The target was the CRISPR-associated protein Cas5 from Clostridia.

Target sequence: MYDQVLVFSIKGSLAHFRQPDTTATHATYPFPPRPTIHGLLASVLGLDFDDEAGAAFLHEEHFVGLSLLKPVRTVCAQMSMHGKGFTGGGGDSFNRLTTIELVVSPHYLVYYTGSRLGELAERIRTGQSVYHTYLGSAYCLTFPVFHGLYPLLEVAPGEEEPLPCSSVVPQGVIQEILVEPGGNYAVARALPYRHVGGRFFERTLNVIYEVNGKPLKVKVRKVPEIACKFLKLPEGKVVCLW

Starting minibinder sequence: VKEKEWRMSINSSDNDKIEIIITIIDDGEGVYLEISLVSPLDDEDLDPLEMFLKAVIKNWKENR

Predicted complex (target, then binder):
């Protein structure tokens, strides 16, 4: 059982959280999926998922949550990509024009509690990540900024009282959302939940949020589809970790 | 005349972004519900859509 929650931010000029699609456009998730956050944490710790220690990390208990510090905005950029080598049609270069979707000026607040809390907090506080950290693709460098290490204060979820949740929330833990006139909501569909090796993920889930980072009022399921924690932060904000 | 509007987008990995706009209008003689969709839905879009529609209708009934 963990008694603290680590809060840090990540930002950059661009992010690319590649969706595993089959289209010509390389689409992005609007924010880092859970396995991408785990990959960022592994880079802070200097873990490779191909090694015994990195594989063990993936099976340890990690709860993560995320808030938008800026509304998500995306652009599509066309990039020349080299085709396959010589065998595809003479020489080593067929330039392929590939459309890549990018998050512009991404800025997220990340919440963590789990088995590596102490070391993660110290490394992020001191800026001593072992490996470079990225917002998805290696073109998208980020430097985690420490915000705090706070007491873990769980809020008992009640189906009858809505929680104003300042983080994004998995649909599978929501019984119902409560909307307001003029509200602008979004669903990030089919986000990977758990990395199981290679480029394979165990399941997908939908994540619901308010597009400007305002609280999403939710009534929580009595029996959520995944393990989750609703935490109260010092500013009185409620966030969902899963 | 009272008019309220709610928006939801669904970001699909296989499709263009789905924009959903629900408008409820009370013009004194009747209540009108308008649903505007930008893109085709697939079966996996129906659960979030149902949750959204139920939430909109509940908000209207509680605040009319």
């Amino acid at each position: 059982m963990y008694d603290q929650v680590l809060v840090f931010s990540i930002k950059g000029s661009l992010a690319h959280f590649r969706q595993p699609d089959t289209t010509a456009t390389h689409a992005t998730y609007p924010f880092p999926p859970r396995p991408t956050i785990h990959g960022l944490l592994a880079s802070v710790l200097g873990l490779d998922f191909d090694d015994e220690a990195g594989a063990a990390f993936l099976h340890e208990e990690h709860f993560v949550g995320l808030s938008l510090l800026k509304p998500v905005r995306t652009v599509c950029a066309q990039m020349s990509m080299h085709g396959k080598g010589f065998t595809g049609g003479g020489g080593d270069s067929f330039n392929r024009l590939t459309t890549i979707e990018l998050v512009v000026s991404p800025h997220y607040l990340v919440y963590y509690t789990g088995s590596r809390l102490g070391e993660l907090a110290e490394r992020i506080r001191t800026g001593q990540s072992v490996y470079h950290t990225y917002l998805g693709s290696a073109y998208c460098l980020t430097f985690p900024v420490f915000h705090g290490l706070y007491p873990l204060l769980e809020v008992a979820p009640g189906e009858e009282e809505p929680l104003p949740c300042s983080s994004v929330v998995p649909q599978g833990v929501i019984q119902e959302i409560l909307v307001e006139p003029g509200g602008n909501y979004a669903v990030a569909r089919a986000l990977p939940y758990r990395h199981v090796g290679g480029r394979f993920f165990e399941r997908t889930l939908n994540v619901i949020y308010e597009v400007n980072g305002k609280p999403l009022k939710v009534k929580v399921r009595k029996v959520p589809e995944i393990a989750c924690k609703f935490l109260k932060l010092p500013e009185g904000k409620v966030v969902c970790l899963w | 005349v009272k008019e309220k509007e709610w928006r939801m987008s669904i970001n699909s990995s296989d499709n263009d972004k789905i924009e959903i706009i629900i408008t409820i209008i009370d013009d004194g003689e009747g209540v009108y519900l308008e649903i505007s969709l930008v893109s085709p839905l697939d079966d996996e879009d129906l659960d979030p859509l149902e949750m959204f529609l139920k939430a909109v209708i509940k908000n209207w009934k509680e605040n009319r």

All structures and effects on binding were predicted by computation rather than measured.

## E44W

With E44W, in the binder's first helix, the predicted hold on Cas5 loosened. The glutamate had formed a salt bridge with target R189, which the neutral tryptophan only grazed. Binder D42 and D45 lost their salt bridges to that arginine too, suggesting that the bulky ring disturbed the whole acidic cluster. The starting design remained the running best.

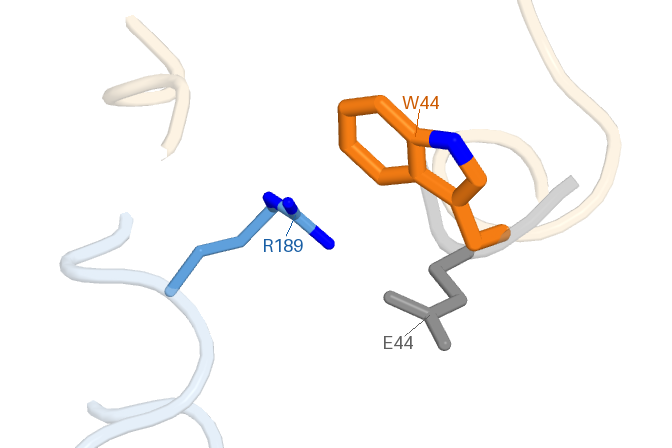
E44W beside target R189, with the old side chain in gray, the new one in orange and the target in blue. Each close-up shows one of several predicted models, with close polar atoms joined by dashes; a bond that most other predictions lack is treated as absent in the text.

## P48L

Introducing P48L into the same helix increased the predicted affinity. Proline had rested against target Q171 and V187, whereas leucine lay against V187 and R189, perhaps covering their nonpolar surfaces better. Binder E44 gained a hydrogen bond to target N206, and binder M51 traded target Q171 and I174 for I208, although binder D45 no longer packed against R189. This mutant became the running best.

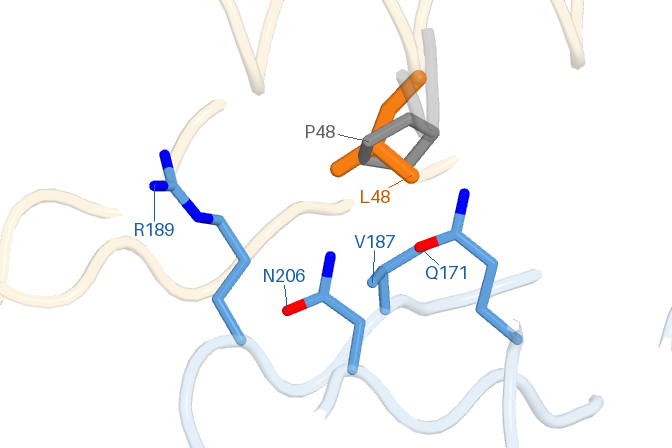
P48L with target Q171, V187, R189 and N206.

## S13P

The loop mutant S13P was expected to bind more tightly than the running best. Serine had only brushed target Q19, but proline settled against both Q19 and A190, and neighboring binder S12 came to rest on target R189. The ring probably supplied nonpolar surface while steadying the loop. S13P was carried forward alongside P48L.

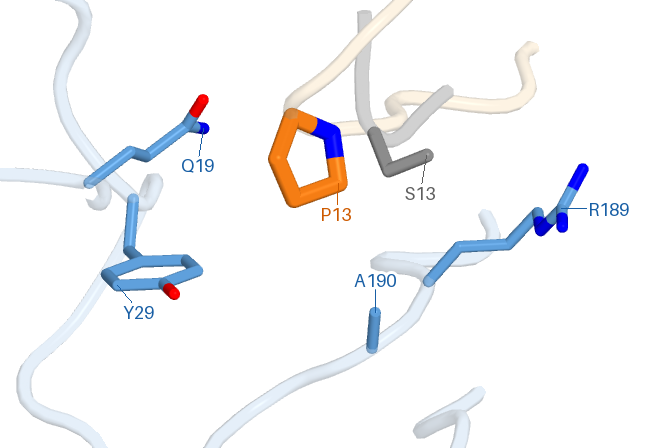
S13P with target Q19, Y29, R189 and A190.

## S9Q

S9Q, in the binder's first strand, had no appreciable effect on predicted binding. Glutamine preserved the backbone hydrogen bonds to target Y185 and V187 and added contact with target A186. The pairing of backbones apparently mattered more here than the longer side chain, and serine was retained.

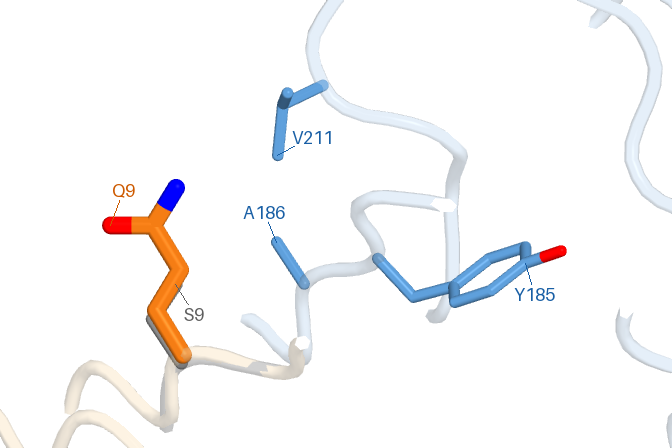
S9Q with target Y185, A186 and V211.

## E5Q

For modelled binding to Cas5, E5Q was inconsequential. This first-strand position made a backbone hydrogen bond with target G182 both before and after the substitution. Such a bond needs no side-chain charge, which may explain the tolerance. The running best was unchanged.

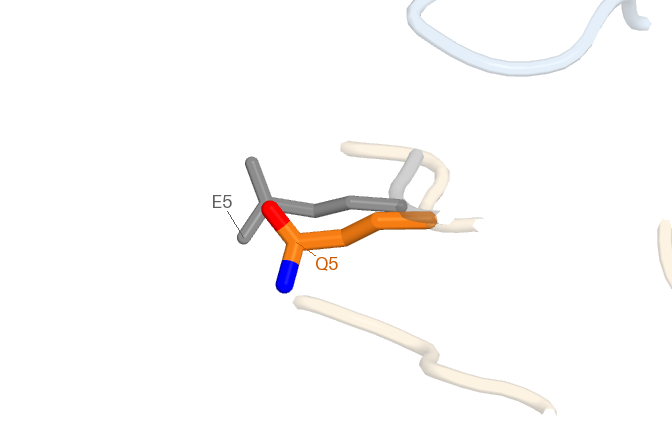
E5Q, with no target residue near enough to be drawn.

## S9F

In the computed complex, S9F was an affinity-neutral substitution. Like glutamine, phenylalanine kept the backbone bonds to target Y185 and V187 and reached A186. A salt bridge also appeared between binder K17 and target E101, but these additions brought no clear benefit, and the mutant was set aside.

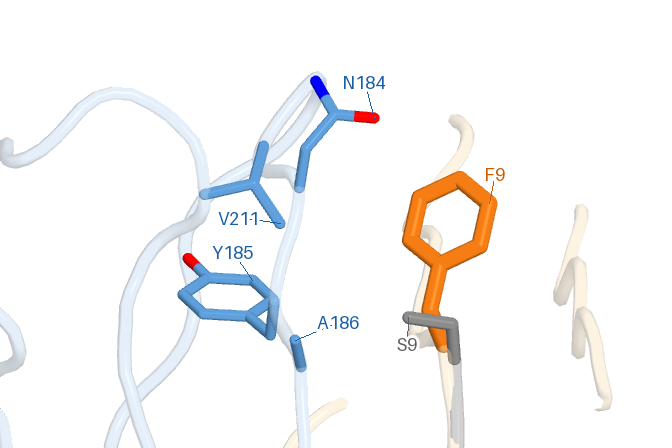
S9F with target N184, Y185, A186 and V211.

## R7Y

With R7Y, in the first strand, the binder's predicted hold stayed about the same. Tyrosine maintained arginine's backbone hydrogen bonds to target G183 and Y185 and its packing against N184, while also meeting G182. The positive charge therefore seemed dispensable. The running best kept its arginine.

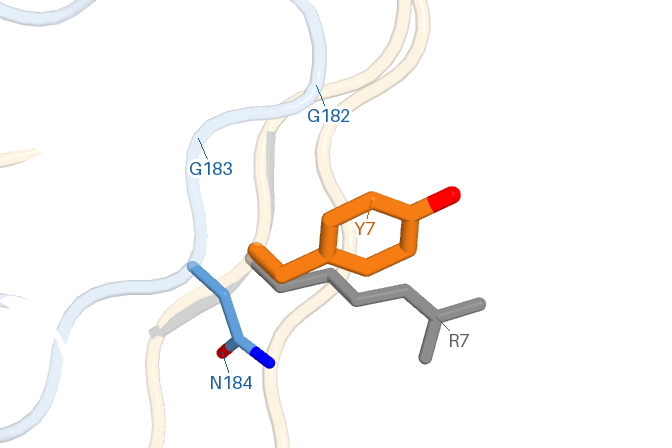
R7Y with target G182, G183 and N184.

## V56Y

Introducing V56Y into the first helix decreased the predicted affinity. Valine had scarcely reached target V179, whereas tyrosine packed against it, and binder P13 and F52 gained contacts too. However, binder K4 left target P181, and binder E5 and W6 lost their hydrogen bonds to target G182 and E180, respectively. The ring may have displaced the start of the binder's strand. It was not carried forward.

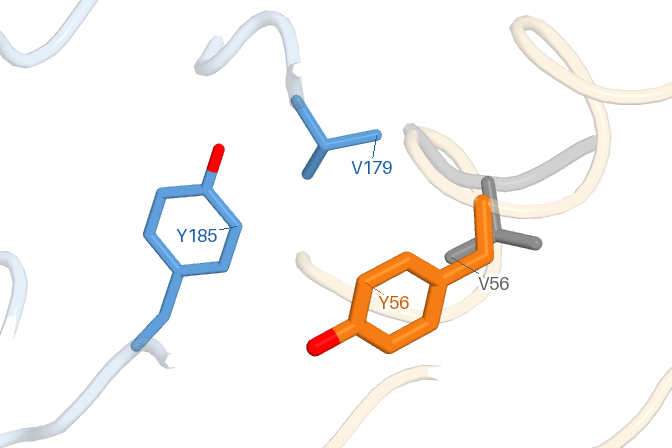
V56Y with target V179 and Y185.

## W6M

The first-strand mutant W6M was expected to bind more weakly than the running best. Methionine still lay against target V179, E180 and P181, but lacked the ring NH with which tryptophan had hydrogen-bonded to the E180 backbone. Binder N59 also stopped packing against V179. Nonpolar contact alone seemed insufficient here, and tryptophan stayed.

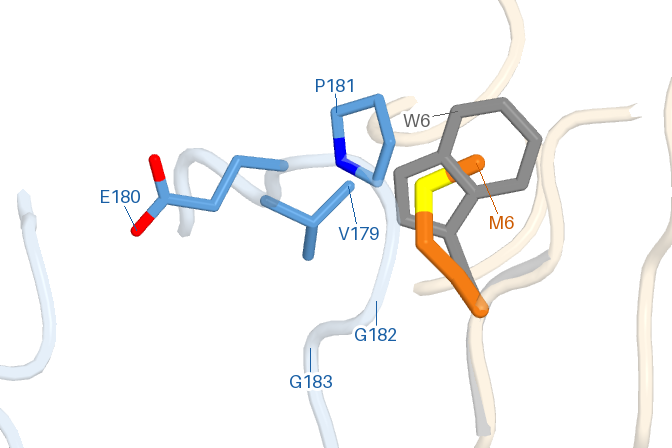
W6M with target V179, E180, P181, G182 and G183.

## K58N

K58N, in the first helix, was neither favorable nor unfavorable for predicted binding. Lysine had formed a salt bridge with target E176 while sitting near the positive charge of target K219. Asparagine made only glancing contact with E176, so the loss of an attraction and of a repulsion may have cancelled out. The substitution was not adopted.

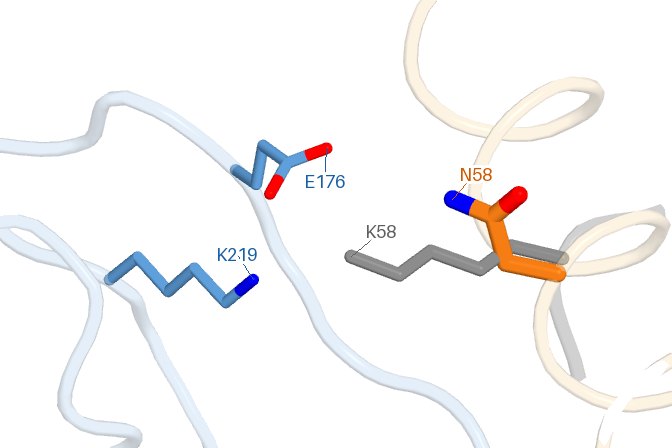
K58N with target E176 and K219.

## A55I

For predicted binding, A55I in the first helix was severely harmful. Alanine had nestled against target I177 and V179, but the mutant could not be placed reliably on Cas5, leaving its contacts unknown. The likeliest reading was that a branched side chain did not fit a space suited to a methyl group. Alanine was kept.

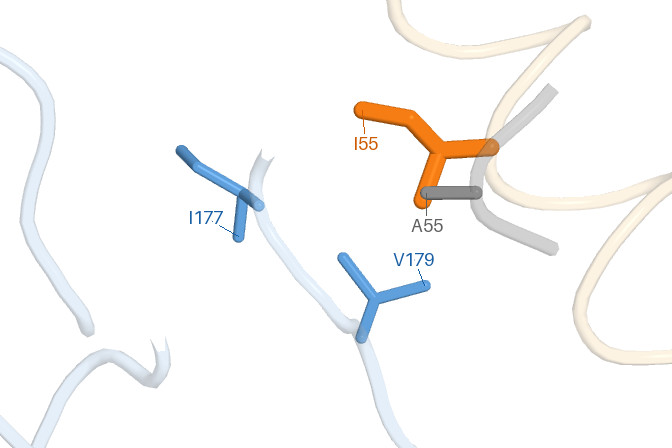
A55I with target I177 and V179.

## S12L

In the modelled complex, the loop substitution S12L was affinity-reducing. Leucine rested on target R189 as serine had, and binder N11 and D14 gained hydrogen bonds to target V187 and Q19, respectively. Binder P13, however, lost its contact with target A190, hinting that the larger side chain had shifted the loop unfavorably. The running best stood.

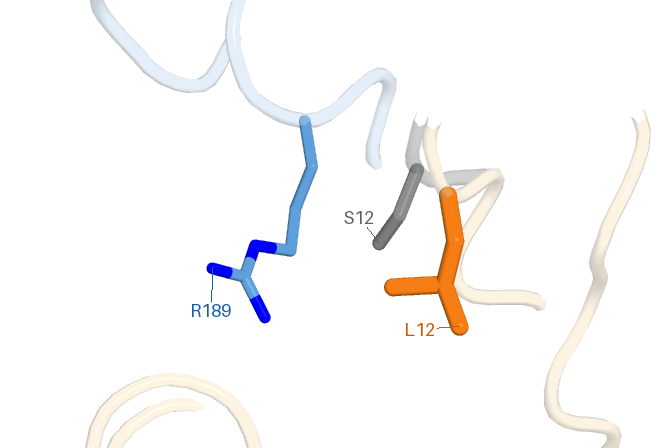
S12L beside target R189.

## M8V

With M8V, in the first strand, the computed hold on Cas5 was essentially unchanged. Methionine had packed against target Y185 and V187, while the shorter valine merely skimmed Y185. Binder F52 picked up contacts with both residues and with target I177, possibly compensating, although binder N59 lost its packing against target V179. Methionine was retained.

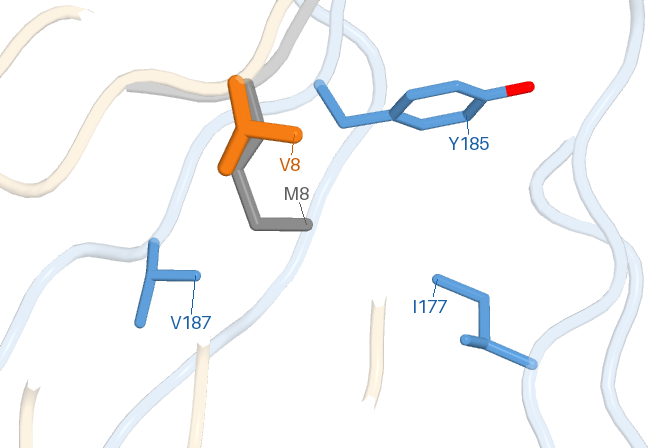
M8V with target I177, Y185 and V187.

## S9Y

Introducing S9Y into the first strand left the predicted affinity about where it was. Tyrosine reached target A186 and V211, and the backbone bonds to Y185 and V187 persisted. As with glutamine and phenylalanine, more contact brought no evident gain, and serine remained in the running best.

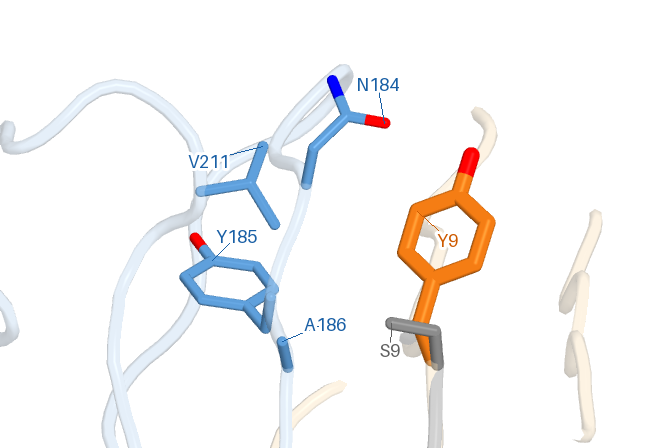
S9Y with target N184, Y185, A186 and V211.

## R7G

Compared with the running best, the R7G mutant was expected to bind more weakly. The strand's backbone hydrogen bonds to target G183 and Y185 survived, but the packing against N184 disappeared. Since tyrosine had been tolerated, the cost probably came from that missing contact or from glycine's flexibility rather than from the lost charge. The mutant was dropped.

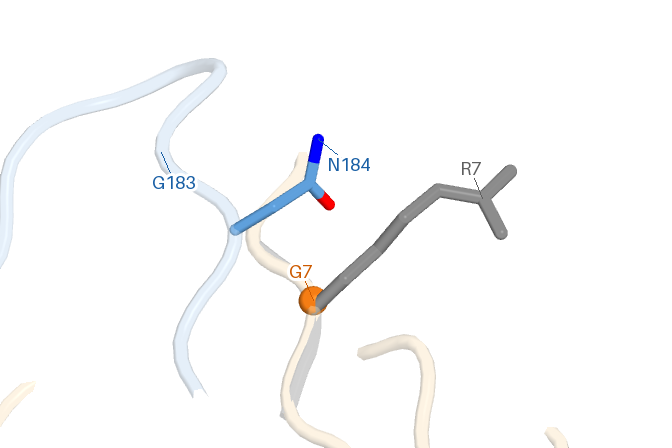
R7G with target G183 and N184.

## V56L

V56L, in the first helix, was strongly unfavorable for predicted binding. Leucine, like valine, hardly met target V179. Elsewhere, binder M8 lost its packing against target Y185 and V187, as did binder N59 against V179, while binder F52 gained contact with Y185. Both larger residues tried here may have upset the fit between the binder's helix and strand, but the contacts did not explain why leucine fared worse than tyrosine. Valine stayed.

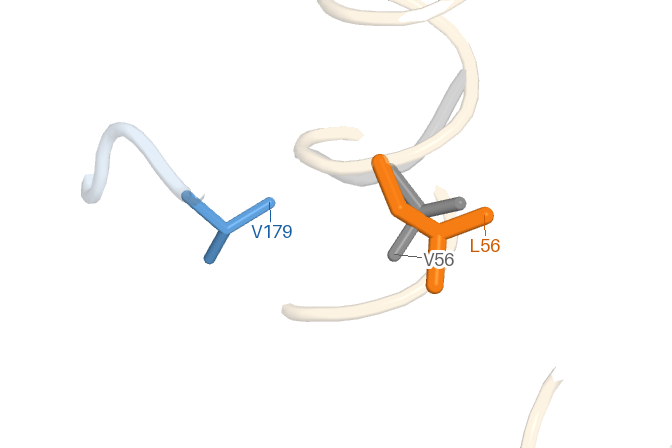
V56L beside target V179.

## The overall best design

The best design carried P48L and S13P and was predicted to bind far better than the starting minibinder, with a confidently modelled interface.

Final sequence: VKEKEWRMSINSPDNDKIEIIITIIDDGEGVYLEISLVSPLDDEDLDLLEMFLKAVIKNWKENR

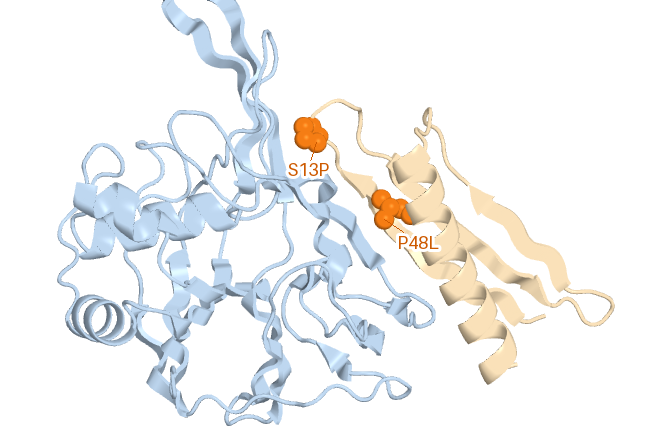
The final complex, with Cas5 in pale blue, the binder in pale orange and its substituted side chains, P13 and L48, as orange spheres.

## What Cas5 wanted from a binder

The predictions favored a binder strand paired with the target backbone from G182 to R189, through binder positions 5, 7, 9 and 11. The substitutions tried at positions 5 and 9 made little difference. Position 7 did best with a side chain able to reach target N184, and position 6 with tryptophan, which combined packing with a hydrogen bond to target E180.

Around target R189, the predictions favored the binder's acidic cluster of D42, E44 and D45, together with a nonpolar leucine at position 48. In the binder loop, they favored a small serine at 12 followed by a proline against target Q19 and A190. Near target I177 and V179, the binder helix did best with the compact nonpolar residues A55 and V56.

The changes to avoid, on these predictions, were a bulky aromatic in place of binder E44, methionine at 6, glycine at 7, leucine at 12 and, above all, larger side chains at 55 or 56.